Researcher: This site on bacterial 7,8-dihydroneopterin aldolase mixes aromatic and aliphatic side chains with charged groups and exposed backbone. How does a minibinder cover the greasy parts while satisfying the polar ones?

The target sequence is: MDIVFIKQLQVDTVIGVYDWEKSILQRLLLDLTLTTDNQRAAATDDIGLTLDYAVIAEKVTALITAQPIELIETVAERVAQMLLTDFATSKVEVTVSKPGAVAQALTVGVHIVRSANDIRPPRRSV

The starting binder, 87 residues long, is: MTKEEKFKALAEKLSDDDLADAEQIARRYIASGGTFRFKDESDRSNDLRAKLAAYAFKQGDKDLAETFAGESEARIKRLEELIEELQ

In silico complex, binder last:
């Protein structure tokens, strides 16, 4: 199985539990890995048969910035669920980093792995 | 009053909790490489700008104080209002 990945996607958003964090935009960095099969796309040189990382980045950014979120764990979970729902992938790995949150560390963060078996089915939109 | 006189006046009126919060926030700003921004021009955001500017000025960091305060008329007005409110 192949992957499509994005490293260090920068998202500036309201994040955190402290009252003062509600008044600032803080930078999150995301690493995303989506398991897929690229053989068909590569065989025909057809972008329509692979995951579009530009669309992934856009949708992830929009999801995170739509409203304030307190926990980076919640960010990671919602991103993973959206990716599994909206894209042709069977497994995602999501790392969300919050640089500067701990003064003696360059960054801190969470890493999760989710597969299609780990999500509830989305509500039918049609 | 000059901008620096306003910073000094506000700094003298900050509570211990305000100072502790300001220290934590300023440390986060520096650790992030100066990448966080204030969300908007609401009173909550402008209060935070003013308190951080006063804190940074009290610490002797005039450049950081100017960075937090900014130059917007609305931000300076909120600084003046906060000095009056924190009798």
């Amino acid at each position: 199985m192949d992957i499509v990945f994005i490293k260090q996607l920068q998202v500036d958003t309201v994040i955190g539990v402290y009252d003062w964090e509600k008044s600032i935009l803080q930078r999150l960095l995301l690493d995303l890995t989506l398991t897929t099969d690229n053989q068909r796309a590569a065989a025909t040189d057809d972008i329509g048969l692979t995951l579009d990382y530009a669309v992934i980045a856009e949708k992830v950014t929009a999801l995170i910035t739509a409203q304030p979120i307190e926990l980076i764990e919640t960010v990671a979970e919602r991103v993973a669920q959206m990716l599994l729902t909206d894209f042709a992938t069977s497994k995602v790995e999501v790392t969300v980093s919050k640089p500067g949150a701990v003064a003696q560390a360059l960054t801190v963060g969470v890493h999760i792995v989710r597969s299609a078996n780990d999500i509830r089915p989305p509500r039918r939109s049609v | 009053m000059t901008k620096e006189e306003k910073f000094k006046a506000l700094a003298e009126k900050l509570s211990d909790d305000d100072l502790a919060d300001a220290e934590q926030i300023a440390r986060r700003y520096i650790a992030s490489g100066g990448t966080f921004r204030f969300k908007d021009e609401s009173d909550r955001s402008n209060d935070l700008r003013a308190k951080l500017a006063a804190y940074a000025f009290k610490q002797g960091d005039k450049d950081l104080a100017e960075t937090f305060a900014g130059e917007s008329e609305a931000r300076i007005k909120r600084l003046e209002e906060l000095i009056e409110e924190l009798q």

Modeller: We can compare each mutant with the baseline, the best design so far. All structures and binding changes here are computed predictions, unconfirmed by measurement.

Researcher: Binder Ser45, in helix 3, grazes target Ser23. Say we engineer in S45T. Gain, loss, or no real change in binding?

Modeller: A predicted gain, and S45T enters the baseline. Threonine rests more fully against target Ser23, probably through its extra methyl group.

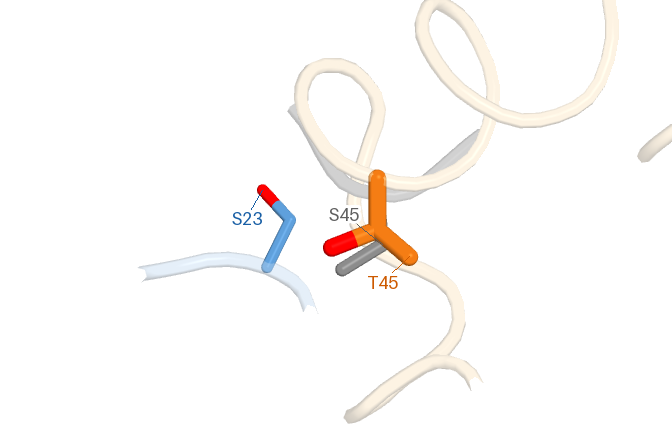
S45T beside target Ser23, with the old side chain gray, the new one orange and the target blue. Dashes in these pictures mark polar contacts in a single prediction; the description keeps to bonds found in a majority of the models.

Researcher: Binder Arg28, in helix 2, contacts the target's Trp20, Gly100 and Ala101, salt-bridges its Glu21 and hydrogen-bonds to its Gln26, though near its like-charged Lys98. Categorise R28I: affinity-enhancing, affinity-reducing, or affinity-neutral.

Modeller: Affinity-reducing, as modelled. Of those partners, isoleucine keeps only Trp20, and binder Ala31 and Phe36 also lose contacts. Arginine's polar bonds seem to outweigh any repulsion.

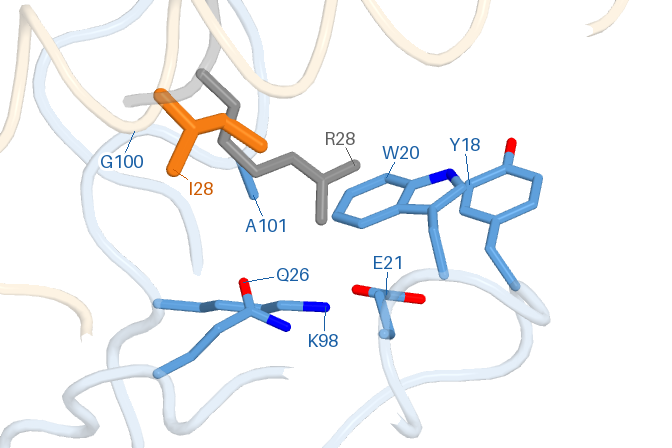
R28I among target Trp20, Glu21, Gln26 and Lys98.

Researcher: Binder Thr45 sits against target Ser23. Is T45N harmful or helpful?

Modeller: Very harmful, by prediction. No reliable bound arrangement emerges, so contacts cannot explain the drop.

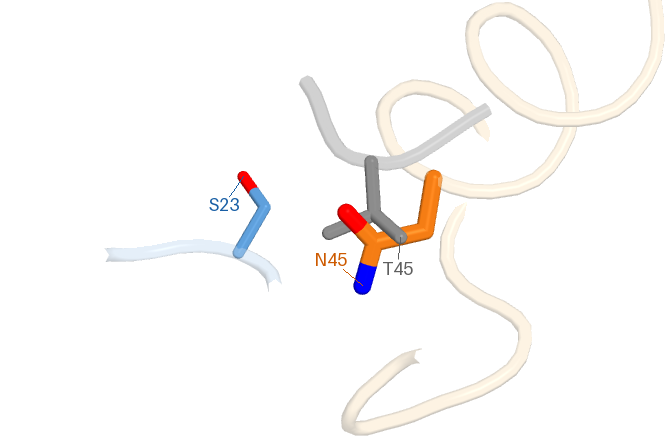
T45N beside target Ser23.

Researcher: Binder loop residue Arg37 pairs its backbone with target Leu25 and salt-bridges target Asp12, close to target Arg27. Is binding diminished in the R37Y mutant?

Modeller: Yes, predicted binding is diminished. Tyrosine keeps the backbone bond and hydrogen-bonds to target Arg27, but gives up the salt bridge. The ring may fit poorly here, though the contacts leave the cause open.

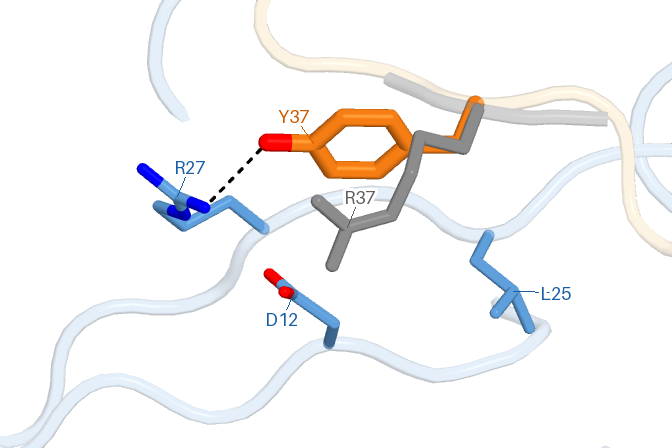
R37Y with target Asp12, Leu25 and Arg27.

Researcher: Binder Arg28 reaches target Trp20, Glu21 and Gln26, while Phe38, in the binder's loop, leans on target Ile24. If we introduce R28M/F38V, should we expect improvement?

Modeller: No, expect a steep decline, with no dependable placement of the binder. Methionine cannot form a salt bridge and valine offers less surface than phenylalanine, but the blame cannot be divided.

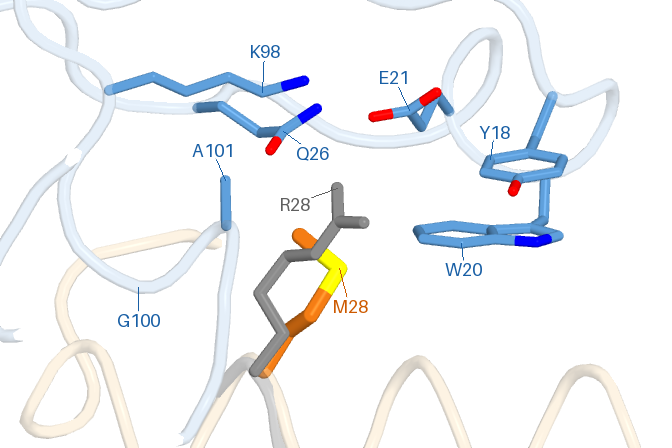
R28M among target Trp20, Glu21 and Gln26.

Researcher: Binder Arg44, in helix 3, hydrogen-bonds to the backbone of target Asp19. Say we make R44E. Gain, loss, or no real change?

Modeller: No real change is predicted, so the baseline stays. Glutamate only brushes target Ser23, and binder Ala31 and Lys39 lose touch with target Ala103 and Val14, respectively. The hydrogen bond probably contributes little.

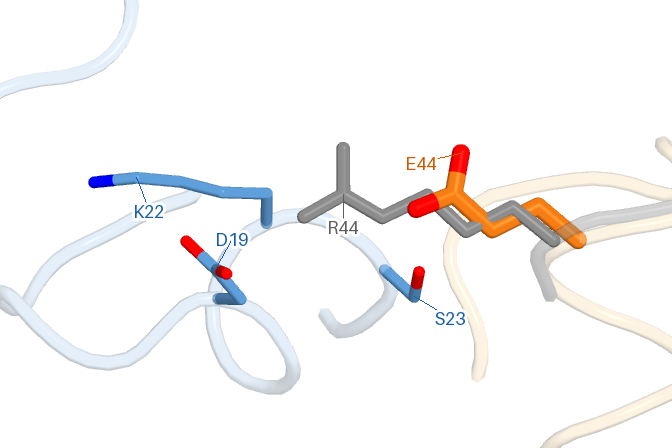
R44E near target Asp19, Lys22 and Ser23.

Researcher: Return to binder Arg28, lying against target Trp20 and bonded to target Glu21 and Gln26. How would you categorise R28D?

Modeller: Affinity-reducing, in the prediction. Aspartate scarcely reaches target Trp20 and Gly100, and binder Gln24, Ala31 and Thr35 shed contacts. Like isoleucine, it presumably lacks the length and positive charge to engage target Glu21.

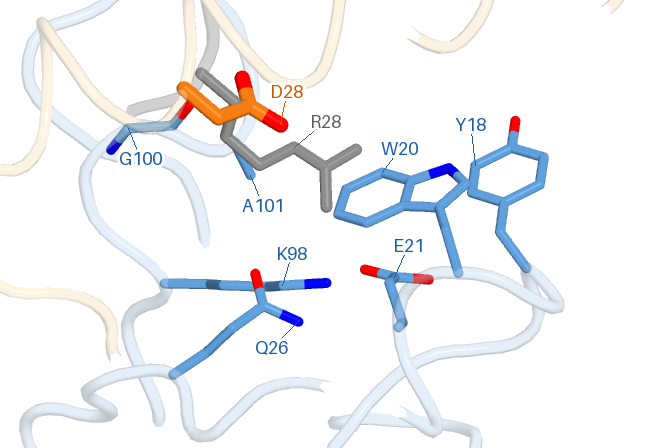
R28D among target Trp20, Glu21, Gln26 and Gly100.

Researcher: Binder Gln24, in helix 2, nestles against target Tyr18 and Trp20. Is Q24R harmful or helpful?

Modeller: Harmful, the prediction suggests. Arginine merely skims both rings, and binder Ala31 parts from target Ala103. A longer, charged side chain may settle poorly in this aromatic corner.

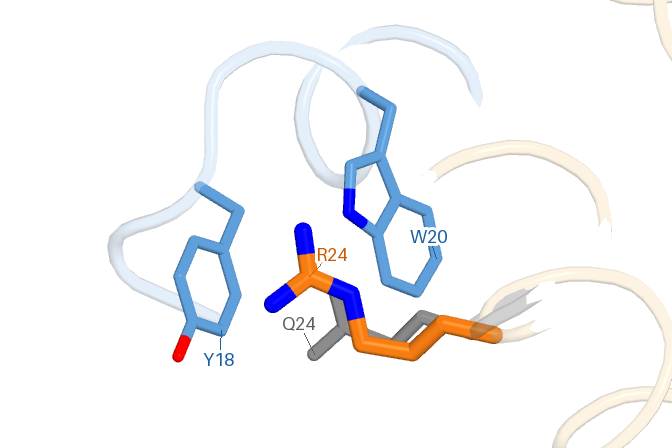
Q24R beside target Tyr18 and Trp20.

Researcher: Binder loop residue Lys39 touches target Val14, Ser23 and Ile24, with a backbone hydrogen bond to that serine. Is binding diminished in K39G?

Modeller: Yes, modelled binding falls. The backbone bond survives, but the packing goes, and binder Gln24, Arg28 and Leu48 also lose contacts. Lysine's methylene chain probably supplies useful surface, and glycine may loosen the loop.

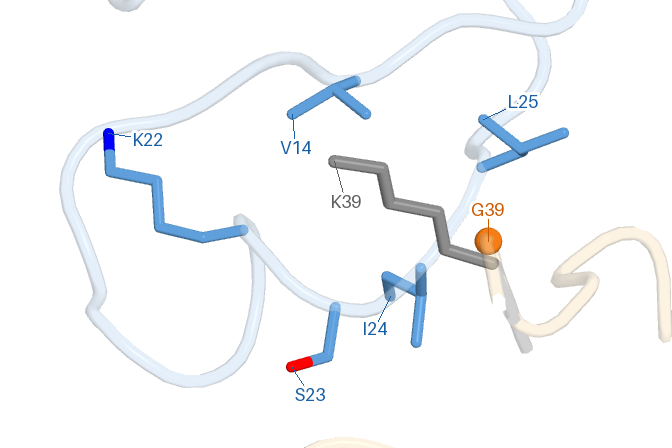
K39G with target Val14, Ser23 and Ile24.

Researcher: In helix 2, binder Ile25 contacts target Trp20, and binder Ser32 lightly touches target Pro99 and Gly100. Should we expect I25P/S32T to improve the binder?

Modeller: Yes, improvement is expected, and both mutations join the baseline. Their own contacts hardly change, but binder Gln24 gains hydrogen bonds to target Tyr18 and Trp20, while binder Ala31 and Thr35 lose contacts. Proline may shift the helix, although neither mutation can be credited alone.

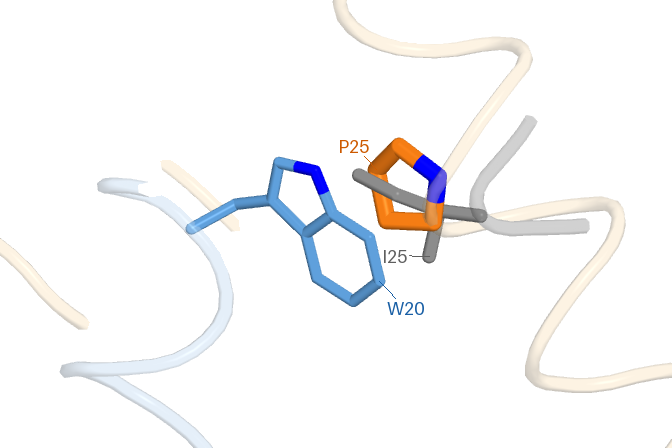
I25P beside target Trp20.

Researcher: Binder Pro25 now rests on target Trp20. Say we engineer in P25Y. Gain, loss, or no real change?

Modeller: A computed gain, making this the baseline. Tyrosine spans target Trp20 and Ile24, and binder Asp21 and Phe36 also come against that tryptophan. The broad ring likely covers the hydrophobic patch better, and removing proline may steady the helix.

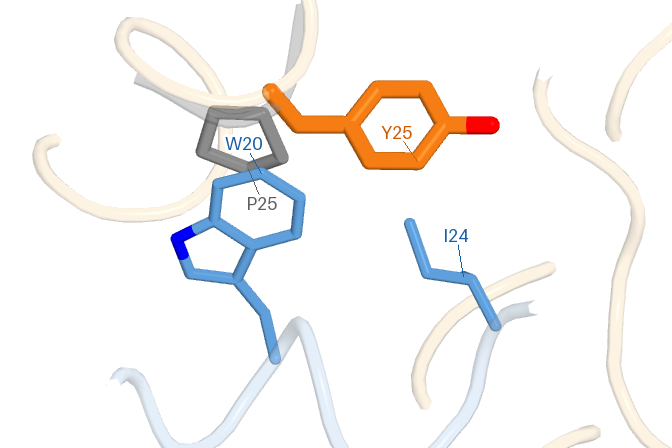
P25Y with target Trp20 and Ile24.

Researcher: Binder Gln24 hydrogen-bonds to target Tyr18 and Trp20, and binder Tyr25 covers target Trp20 and Ile24. Categorise Q24S/Y25I.

Modeller: Strongly affinity-reducing, as predicted. Serine makes no lasting contact, isoleucine keeps only target Trp20, and binder Phe36 leaves that ring. New contacts between binder Arg28 and target Gly100 do not compensate. Both smaller side chains plausibly contribute.

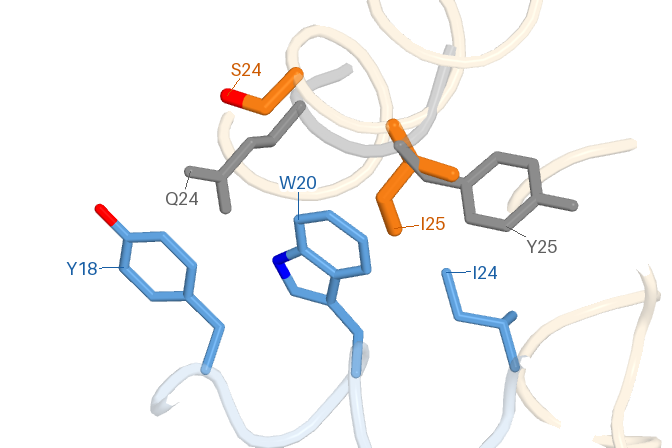
Q24S/Y25I with target Tyr18, Trp20 and Ile24.

Researcher: In this baseline, binder Arg37 bonds to the backbone of target Leu25, near target Arg27. Binder Arg44 salt-bridges target Asp19 and touches target Lys22. Is R37E/R44E harmful or helpful?

Modeller: Neither, by prediction, so the baseline stands. Binder Glu37 keeps the backbone bond and lies against target Leu25, while binder Glu44 just grazes target Ser23. Binder Ala31 and Thr35 regain contacts. Neither positive charge seems essential, though opposing effects could cancel.

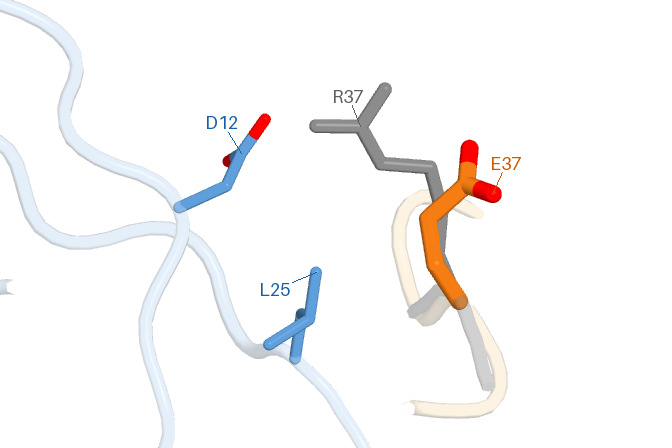
R37E near target Asp12 and Leu25.

Researcher: Take binder Arg44 alone, with its links to target Asp19 and Lys22. Is binding diminished in R44H?

Modeller: No, predicted binding is about the same, and arginine stays. Histidine hydrogen-bonds to target Asp19 and Ser23. The salt bridge may be worth little because water competes for its charges.

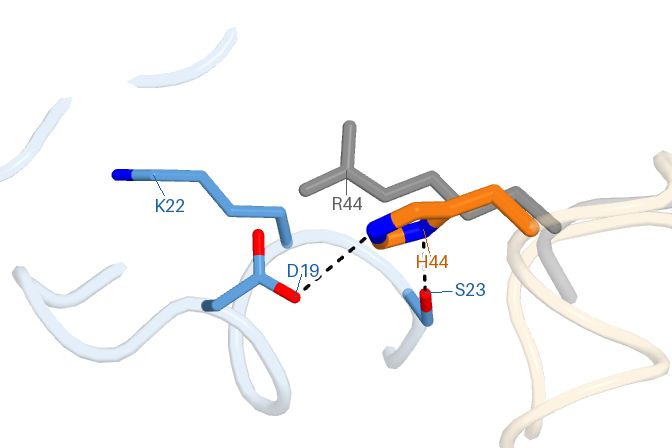
R44H with target Asp19, Lys22 and Ser23.

Researcher: Binder Phe38 leans on target Ile24. If we introduce F38N, should we expect improvement?

Modeller: No, expect a decline. Asparagine loses that contact and makes only glancing ones with target Ser23 and Leu25. A small polar amide is probably a poor partner for isoleucine's hydrocarbon surface.

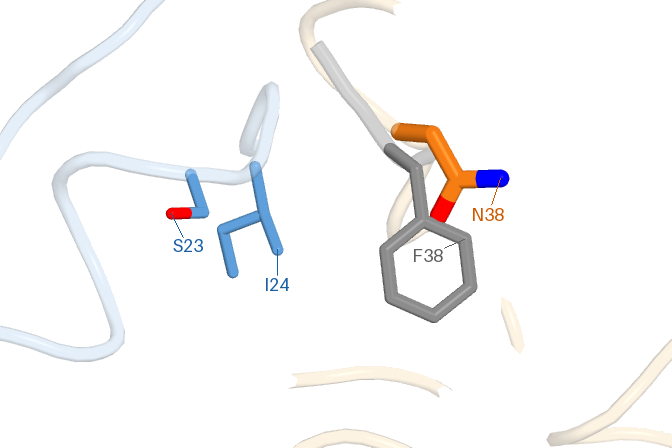
F38N beside target Ser23 and Ile24.

Researcher: Binder Arg37 still pairs with the backbone of target Leu25, and binder Arg44 meets target Asp19 and Lys22. Say we make R37V/R44Q. Gain, loss, or no real change?

Modeller: No real change is computed, so neither mutation is kept. Valine preserves the backbone bond and nestles against target Leu25, while glutamine skims target Asp19, Lys22 and Ser23. Both arginines appear replaceable.

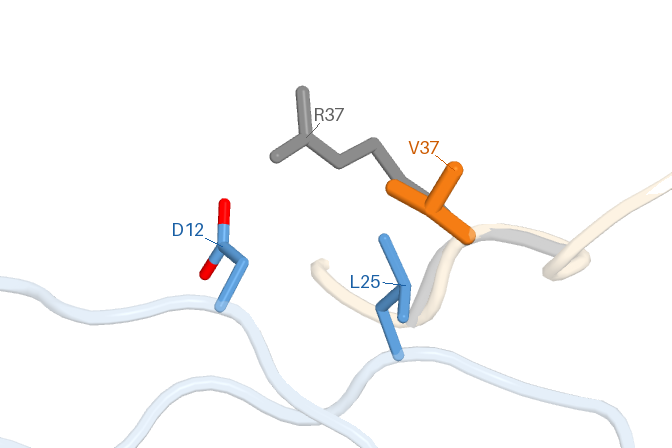
R37V near target Asp12 and Leu25.

Researcher: Which design comes out best overall?

Modeller: The one carrying I25Y/S32T/S45T, predicted to bind far better than the start, with a confidently modelled interface.

Its sequence is: MTKEEKFKALAEKLSDDDLADAEQYARRYIATGGTFRFKDESDRTNDLRAKLAAYAFKQGDKDLAETFAGESEARIKRLEELIEELQ

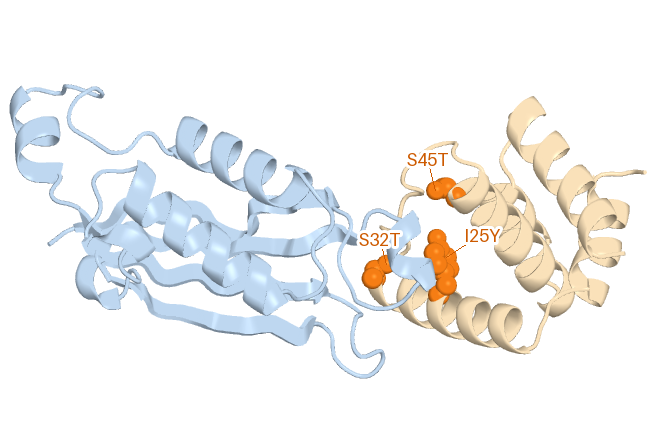
The final complex, with the target pale blue, the binder pale orange and the I25Y/S32T/S45T side chains as orange spheres.

Researcher: What does this target want from a binder?

Modeller: The predictions favor surrounding target Trp20 and Ile24 with aromatic and aliphatic surface, supplied by binder Tyr25, Phe36, Phe38 and Leu48. Alongside, they favor binder Gln24, whose amide bonds to target Tyr18 and Trp20, and the long, positive binder Arg28, which reaches target Glu21 and Gln26. The binder's loop pairs its backbone with the target at positions 37 and 39, with lysine adding packing at 39, and compact threonine suits binder position 45. Binder Thr32 has no demonstrated benefit of its own.

Binder position 44 tolerates varied polar residues, and 37 accepts glutamate or valine alongside changes at 44. On the binder, the predictions disfavor arginine at 24, shrinking 24 and 25 together, shorter residues lacking positive charge at 28, tyrosine at 37, a small polar residue at 38, glycine at 39 and asparagine at 45.